# A nanobody against the protein component of ribonuclease P

The target is the protein component of bacterial ribonuclease P, the enzyme that trims the 5′ ends of precursor tRNAs. The binding site spans a pair of helices and a nearby acidic loop. Every structure and outcome here is computed, and none rests on a binding measurement.

Target sequence: MASRGLSLPKEVRLRRSSEIVEVIRKGKIFRERDFSLFLLFKGEGPMRFGCIVPKRVGTAPKRNRIKRLVREVFRLNRGRLKEGFWMIVLVKQGAEGDSLRSWWERLEKVWREAGVMREDEEGSPSSSDLL

Starting binder, a 118-residue nanobody: QVQLVESGGGLVQAGGSLRLSCAASGSIPGFARFGWYRQAPGKQRDFLAVIYLFSSAKYADSVKGRFTISRDNAKNTAYLQMNSLKVEDTAVYYCAANYDSGPYWGYWGQGTQVTVSS

Residues are numbered sequentially along each chain, with no antibody numbering scheme. Each design is made from, and compared with, the best one so far, called the template.

## CDR1 and the target's N-terminus

Does the P29G design show enhanced predicted affinity over the starting template?

Yes, enhanced. The binder's Pro29, in CDR1, only grazes the target's Ala2, Ser3 and Arg4, and glycine makes no lasting contact. The gain appears in CDR3, where Ser101 now forms a hydrogen bond between its own backbone and that of the target's Leu76, and rests against the target's Arg80. Removing the rigid proline may let the loops settle more favorably. This design becomes the template.

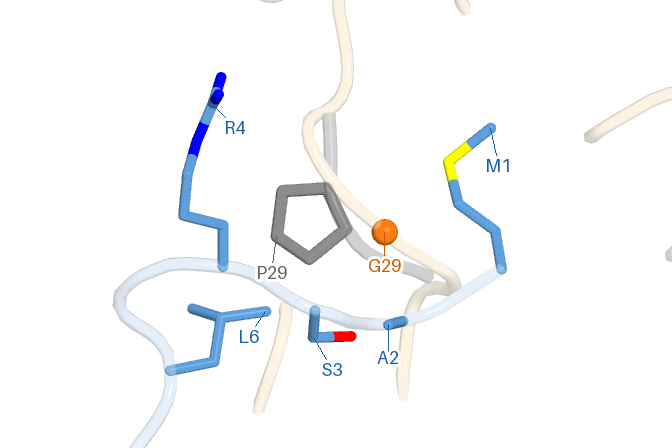
P29G beside the target's Ala2, Ser3 and Arg4, with the old side chain gray, the new one orange and target residues blue. Dashes in these pictures mark polar contacts in a single prediction; the discussion ignores those that don't recur across predictions.

## CDR2 and the helical face

Is the binder predicted to bind the target better with S56T?

No, worse. Ser56 in CDR2 has no stable contact, and threonine merely brushes the target's Arg80. Meanwhile the binder's Ser101 loses its backbone bond to the target's Leu76. That loss may explain the result, though the contacts do not show how one added methyl group causes it. The template stays.

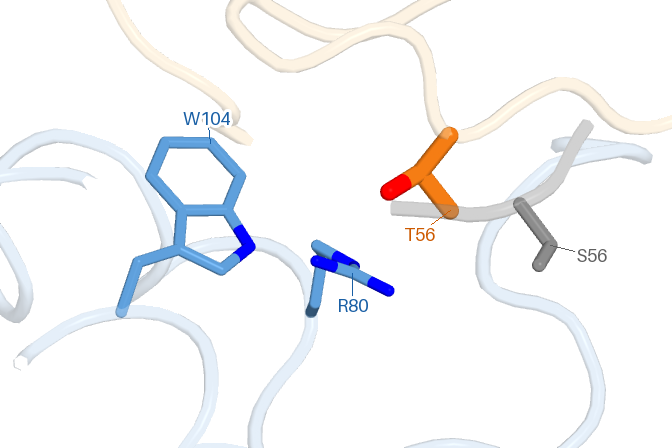
S56T with the target's Arg80 and Trp104.

Will the target be bound less tightly, as modelled, after S27P, Y52V, L53R and P103G?

Yes, far less tightly, and no reliable binding arrangement emerges. In the template, Ser27 in CDR1 and Pro103 in CDR3 make no steady contact, but CDR2's Tyr52 lies against the target's Arg80 and Trp104, and Leu53 also meets that tryptophan. Shrinking the aromatic ring and putting a charge beside it plausibly spoils this patch, although no single change can be blamed.

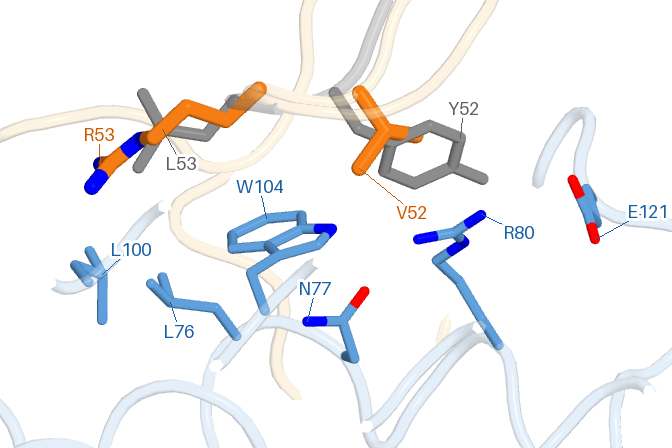
Y52V and L53R with target residues including Arg80, Leu100 and Trp104.

Is S55G expected to help or hinder binding?

Hinder; predicted binding drops. The binder's Ser55 hydrogen-bonds to the target's Arg80, Trp104 and Glu108, and glycine, lacking a hydroxyl, keeps none of these bonds. The binder's Ser101 also loses its hold on Leu76 and Arg80. New contacts elsewhere, including a salt bridge from the binder's Arg33 to the target's Glu122, do not compensate. The small polar side chain seems well suited to this spot.

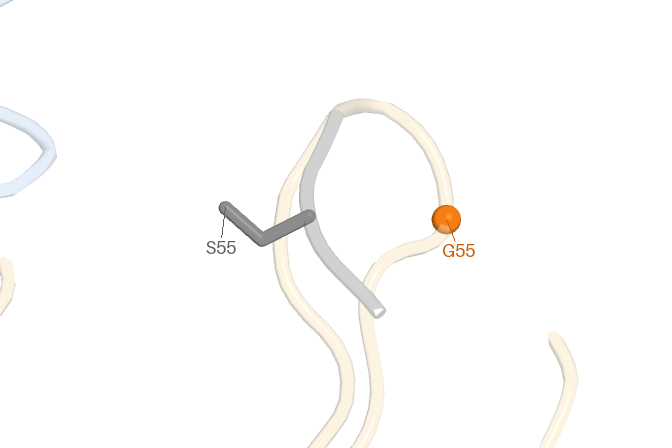
S55G, with the old binder laid onto the new pose and no target residue close enough to draw.

What are G29L, G30S, S55D and G102D together likely to do to binding?

Likely diminish it. In CDR1, Leu29 gains contact with the target's Leu6, while position 30 stays unengaged. In CDR3, Asp102 forms a salt bridge with the target's Arg78, where glycine only skimmed Gly79. But Asp55 gives up the serine's hydrogen bonds and just grazes the target's Arg101, perhaps because a carboxylate is unwelcome near Glu108. The binder shifts, losing the backbone bond to Leu76 and the contact between its framework Tyr37 and the target's Pro125. The template is unchanged.

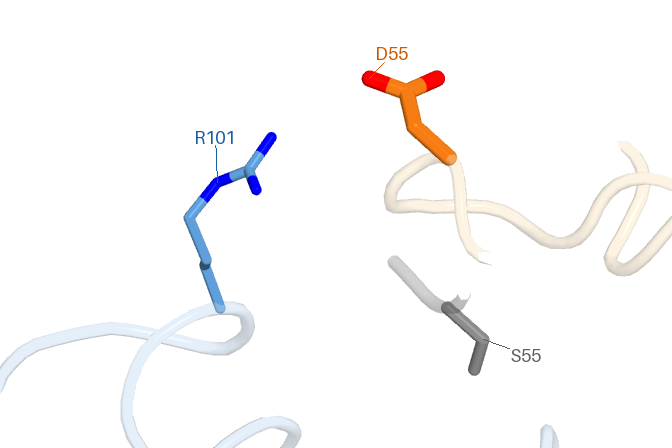
S55D near the target's Arg101, with the old binder laid onto the new pose.

## CDR1, CDR3 and the acidic loop

Does the design with I28T, F34M, Y99H and P103R show enhanced computed affinity over the template?

Yes, enhanced. In CDR3, Arg103 replaces an unengaged proline and forms a salt bridge with the target's Asp120, a natural pairing for this acidic loop. The binder's Asp100 also settles against the target's Leu76, which His99 touches lightly. Thr28 and His99 give up their predecessors' contacts with the target's Leu6, the binder's Tyr52 leaves Trp104, and position 34 makes no contact either way. The salt bridge is an attractive explanation, but this design cannot separate the changes. All four enter the template.

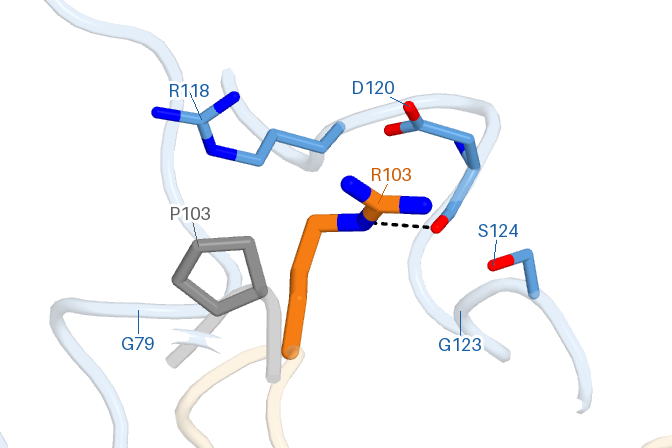
P103R with target residues including Arg118 and Asp120.

Does the modelled binder hold the target better with G30P?

No, worse. Gly30 in CDR1 just reaches the target's Met1, and proline makes no steady contact. The binder shifts, and its Tyr37, Phe47 and Asp100 come away from the target's Pro125, Glu122 and Leu76, respectively. Proline restricts the backbone, so a changed loop shape may be disturbing distant contacts. Gly30 stays.

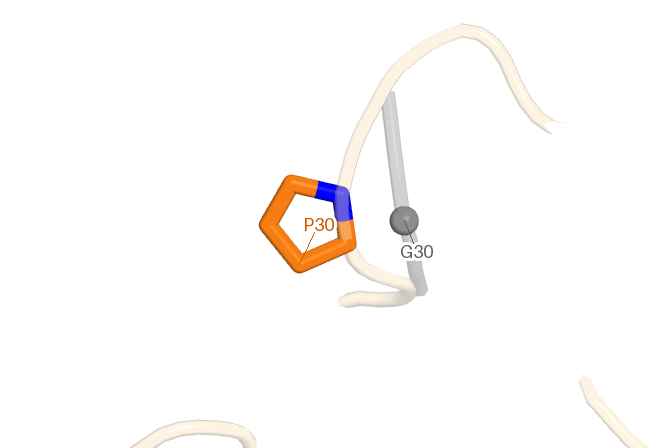
G30P, with the old binder laid onto the new pose and no target residue near enough to show.

Will the target be bound less tightly in the prediction after F31I, A32L, R33T and S101Q?

Yes, much less tightly. In CDR1, position 31 remains out of contact, Leu32 adds the target's Trp104 to alanine's contact with Leu76, and Thr33 loses arginine's hydrogen bond to the backbone of the target's Glu121. In CDR3, Gln101 still hydrogen-bonds to Leu76 and also lies along Asn77 and Gly79, but the backbone-to-backbone bond and the Arg80 contact are gone. The binder moves, and its Tyr37 and Asp100 lose their partners. Larger side chains at 32 and 101 may crowd the area around Leu76. None of these changes is kept.

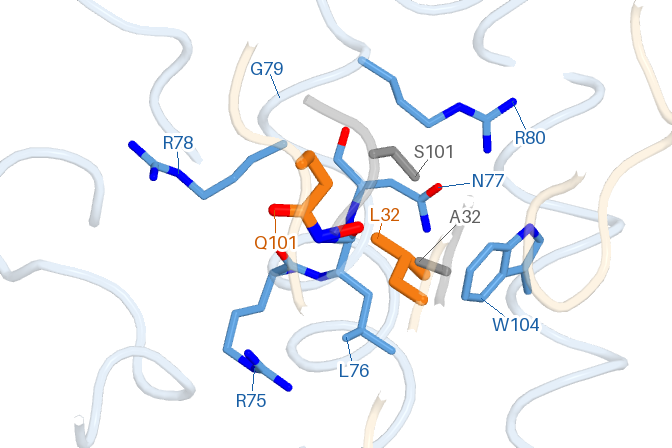
S101Q and A32L with target residues including Leu76, Asn77, Arg80 and Trp104.

## The loops around the target's Arg80 and Trp104

Would G29S, R33S, F54L and S55D be expected to help or hinder binding?

Hinder; predicted binding drops sharply, and the binder has no dependable placement. Gly29 has no contact to lose, but the template's Arg33 bonds to the backbone of the target's Glu121, Phe54 lies across its Leu100, Arg101 and Trp104, and Ser55 supplies the hydrogen bonds next door. Trading a broad ring for leucine while charging position 55 probably undermines CDR2's grip, though the CDR1 changes may contribute.

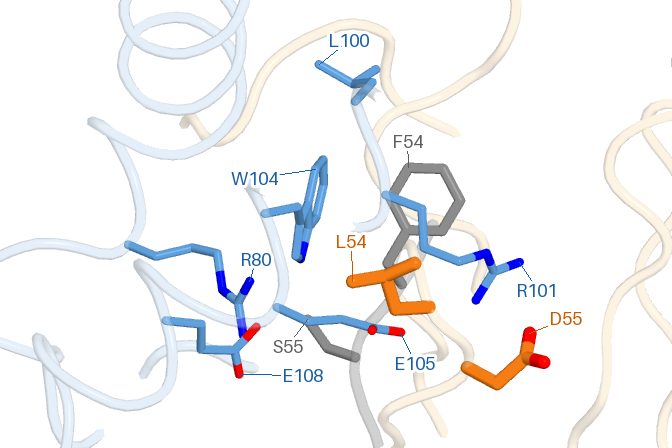
F54L and S55D laid onto the earlier design's pose, with target residues including Leu100, Arg101, Trp104 and Glu108.

What are R33K, S56T, S101T and Y104E likely to do to binding?

Likely enhance it. Thr101 in CDR3 keeps serine's hydrogen bonds to the target's Leu76 and its contact with Arg80, and now also nestles against Leu76, Asn77 and Trp104. Its extra methyl group seems to fill space while preserving the bonding geometry.

Lys33 drops the bond to the target's Glu121, and the binder's Glu104 gives up tyrosine's contacts with the target's Ser128 and Asp129. The binder's Tyr52 switches its hydrogen bond from the backbone of Glu121 to Glu122. Thr56, unfavorable on its own earlier, makes no contact here and may simply be tolerated. The credit belongs to the set, which becomes the template.

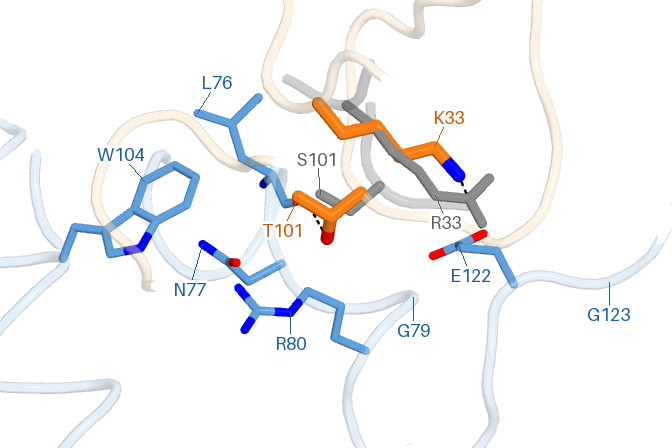
S101T and R33K with target residues including Leu76, Asn77, Arg80, Trp104 and Glu122.

Does the design with Y52K, L53I, T101E and G102N show enhanced predicted affinity over the template?

No, greatly diminished, with no trustworthy model of the complex. The template's Tyr52 links the target's Arg80 and Glu122, Leu53 touches its Met1 and Trp104, Thr101 sits snugly by Leu76, and Gly102 skims Gly79. Lysine would bring a positive charge near Arg80, and glutamate may be too long for the threonine's niche, but these remain guesses.

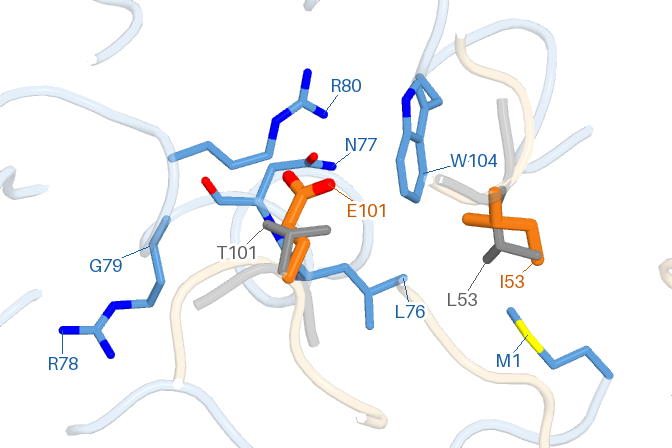
T101E and L53I laid onto the earlier design's pose, with target residues including Met1, Leu76, Arg80 and Trp104.

Is the target predicted to be bound better with G30L, Y52W, K58D and R103N?

No, far worse, and the binder's position is too uncertain to read contacts from. The template's Gly30 and CDR2's Lys58 only graze the target's Met1 and Asp120, respectively. Tryptophan at 52 is bulkier than tyrosine and lacks its hydroxyl, which may cost the bond to Glu122. Asn103 cannot form the salt bridge to Asp120, and Asp58 would add negative charge near it, so poorer charge matching is a plausible factor.

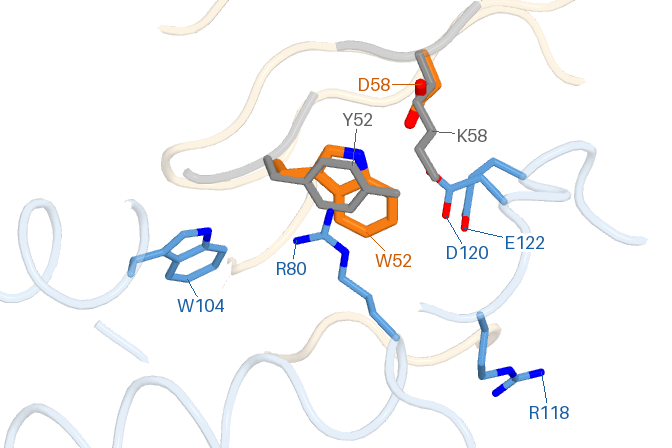
Y52W and K58D with target residues including Arg80, Asp120 and Glu122.

Will the target be bound less tightly, by computation, after G30I, F54M, S55W and W105M?

Yes, far less tightly, with no credible docked arrangement. In the template, Gly30 hardly meets the target and CDR3's Trp105 has no steady contact, so suspicion falls mainly on CDR2. Methionine lacks the flat ring that Phe54 lays on the target's Leu100, Arg101 and Trp104, and tryptophan is probably too large for the polar spot Ser55 occupies.

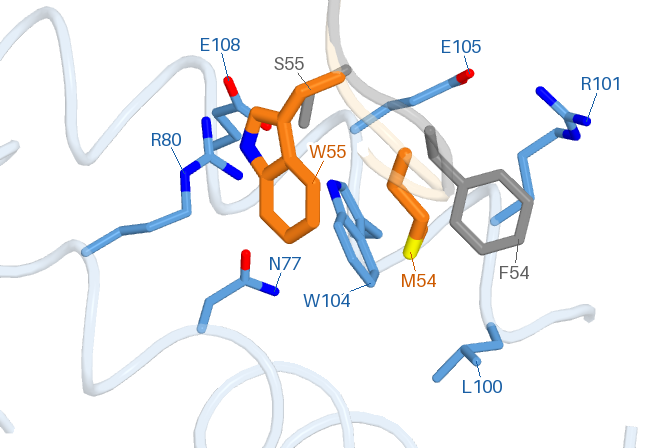
S55W and F54M laid onto the earlier design's pose, with target residues including Arg80, Leu100, Trp104 and Glu108.

## CDR3 from the target's Leu76 to Asp120

Are Y52I, S55G, T101N and R103S expected to help or hinder binding?

Hinder; predicted binding falls steeply, and no convincing complex forms. Each replaced binder residue makes a polar link to the target: Tyr52 to Glu122, Ser55 to Arg80, Trp104 and Glu108, Thr101 to Leu76, and Arg103 to Asp120. S55G is already unfavorable alone in an earlier template, and disturbing the other links probably compounds the loss.

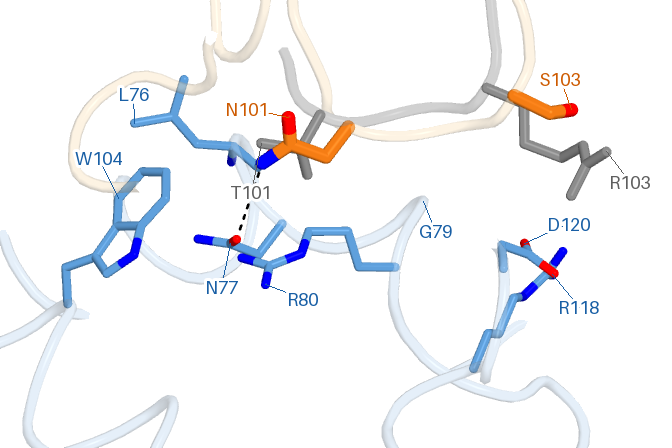
T101N and R103S with target residues including Leu76, Arg80, Arg118 and Asp120.

What is R103T likely to do to binding?

Likely diminish it. The binder's Arg103 lies against the target's Arg118, despite their like charges, and forms the salt bridge with Asp120. The short, neutral threonine holds neither contact, and a gained contact between the binder's Ala32 and the target's Leu76 does not make up for them. Because this change stands alone, it supports the idea that arginine's reach and charge outweigh any repulsion from Arg118. The template keeps Arg103.

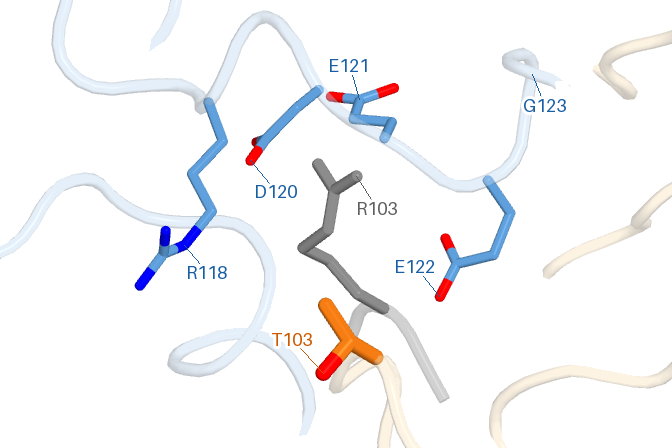
R103T with target residues including Arg118 and Asp120.

## The interface as a whole

The best design carries I28T, P29G, R33K, F34M, S56T, Y99H, S101T, P103R and Y104E. Its predicted binding is far better than the starting nanobody's, although the modelled interface is only moderately confident.

Its sequence: QVQLVESGGGLVQAGGSLRLSCAASGSTGGFAKMGWYRQAPGKQRDFLAVIYLFSTAKYADSVKGRFTISRDNAKNTAYLQMNSLKVEDTAVYYCAANHDTGREWGYWGQGTQVTVSS

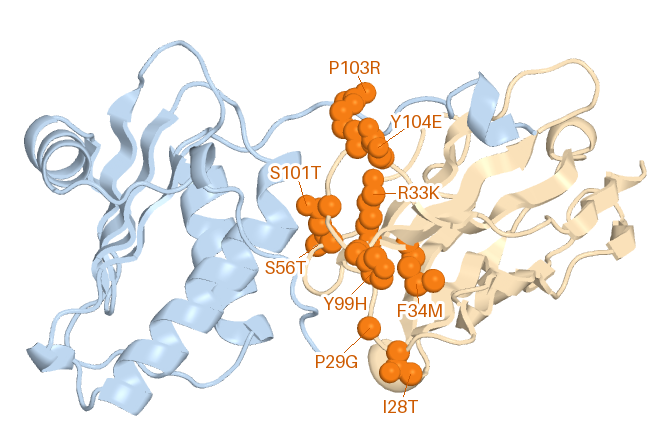
The whole final complex, with the target pale blue, the binder pale orange and side chains that differ from the start as orange spheres.

What does this target want from a binder?

On the helical face, the predictions favor a small hydrogen-bonding serine at binder position 55, facing the target's Arg80, Trp104 and Glu108. Around it they favor aromatic and hydrophobic side chains: Tyr52 between Arg80 and Glu122, Leu53 on Trp104, and Phe54 across Leu100, Arg101 and Trp104. The case for these three rests on their contacts and on grouped changes.

In CDR3, they favor a compact residue such as threonine at 101, with its backbone bonded to the target's Leu76, and a long, positive arginine at 103 to reach Asp120. The binder's Asp100 adds contact with Leu76, while its framework Tyr37, Phe47 and Trp108 meet the target's Pro125, Glu122 and Asp129, respectively.

The predictions argue against proline at 29 or 30, removing the serine at 55 and shortening the arginine at 103. Less directly, they discourage larger side chains at 101, and added contacts that come at the price of moving the binder off Leu76's backbone.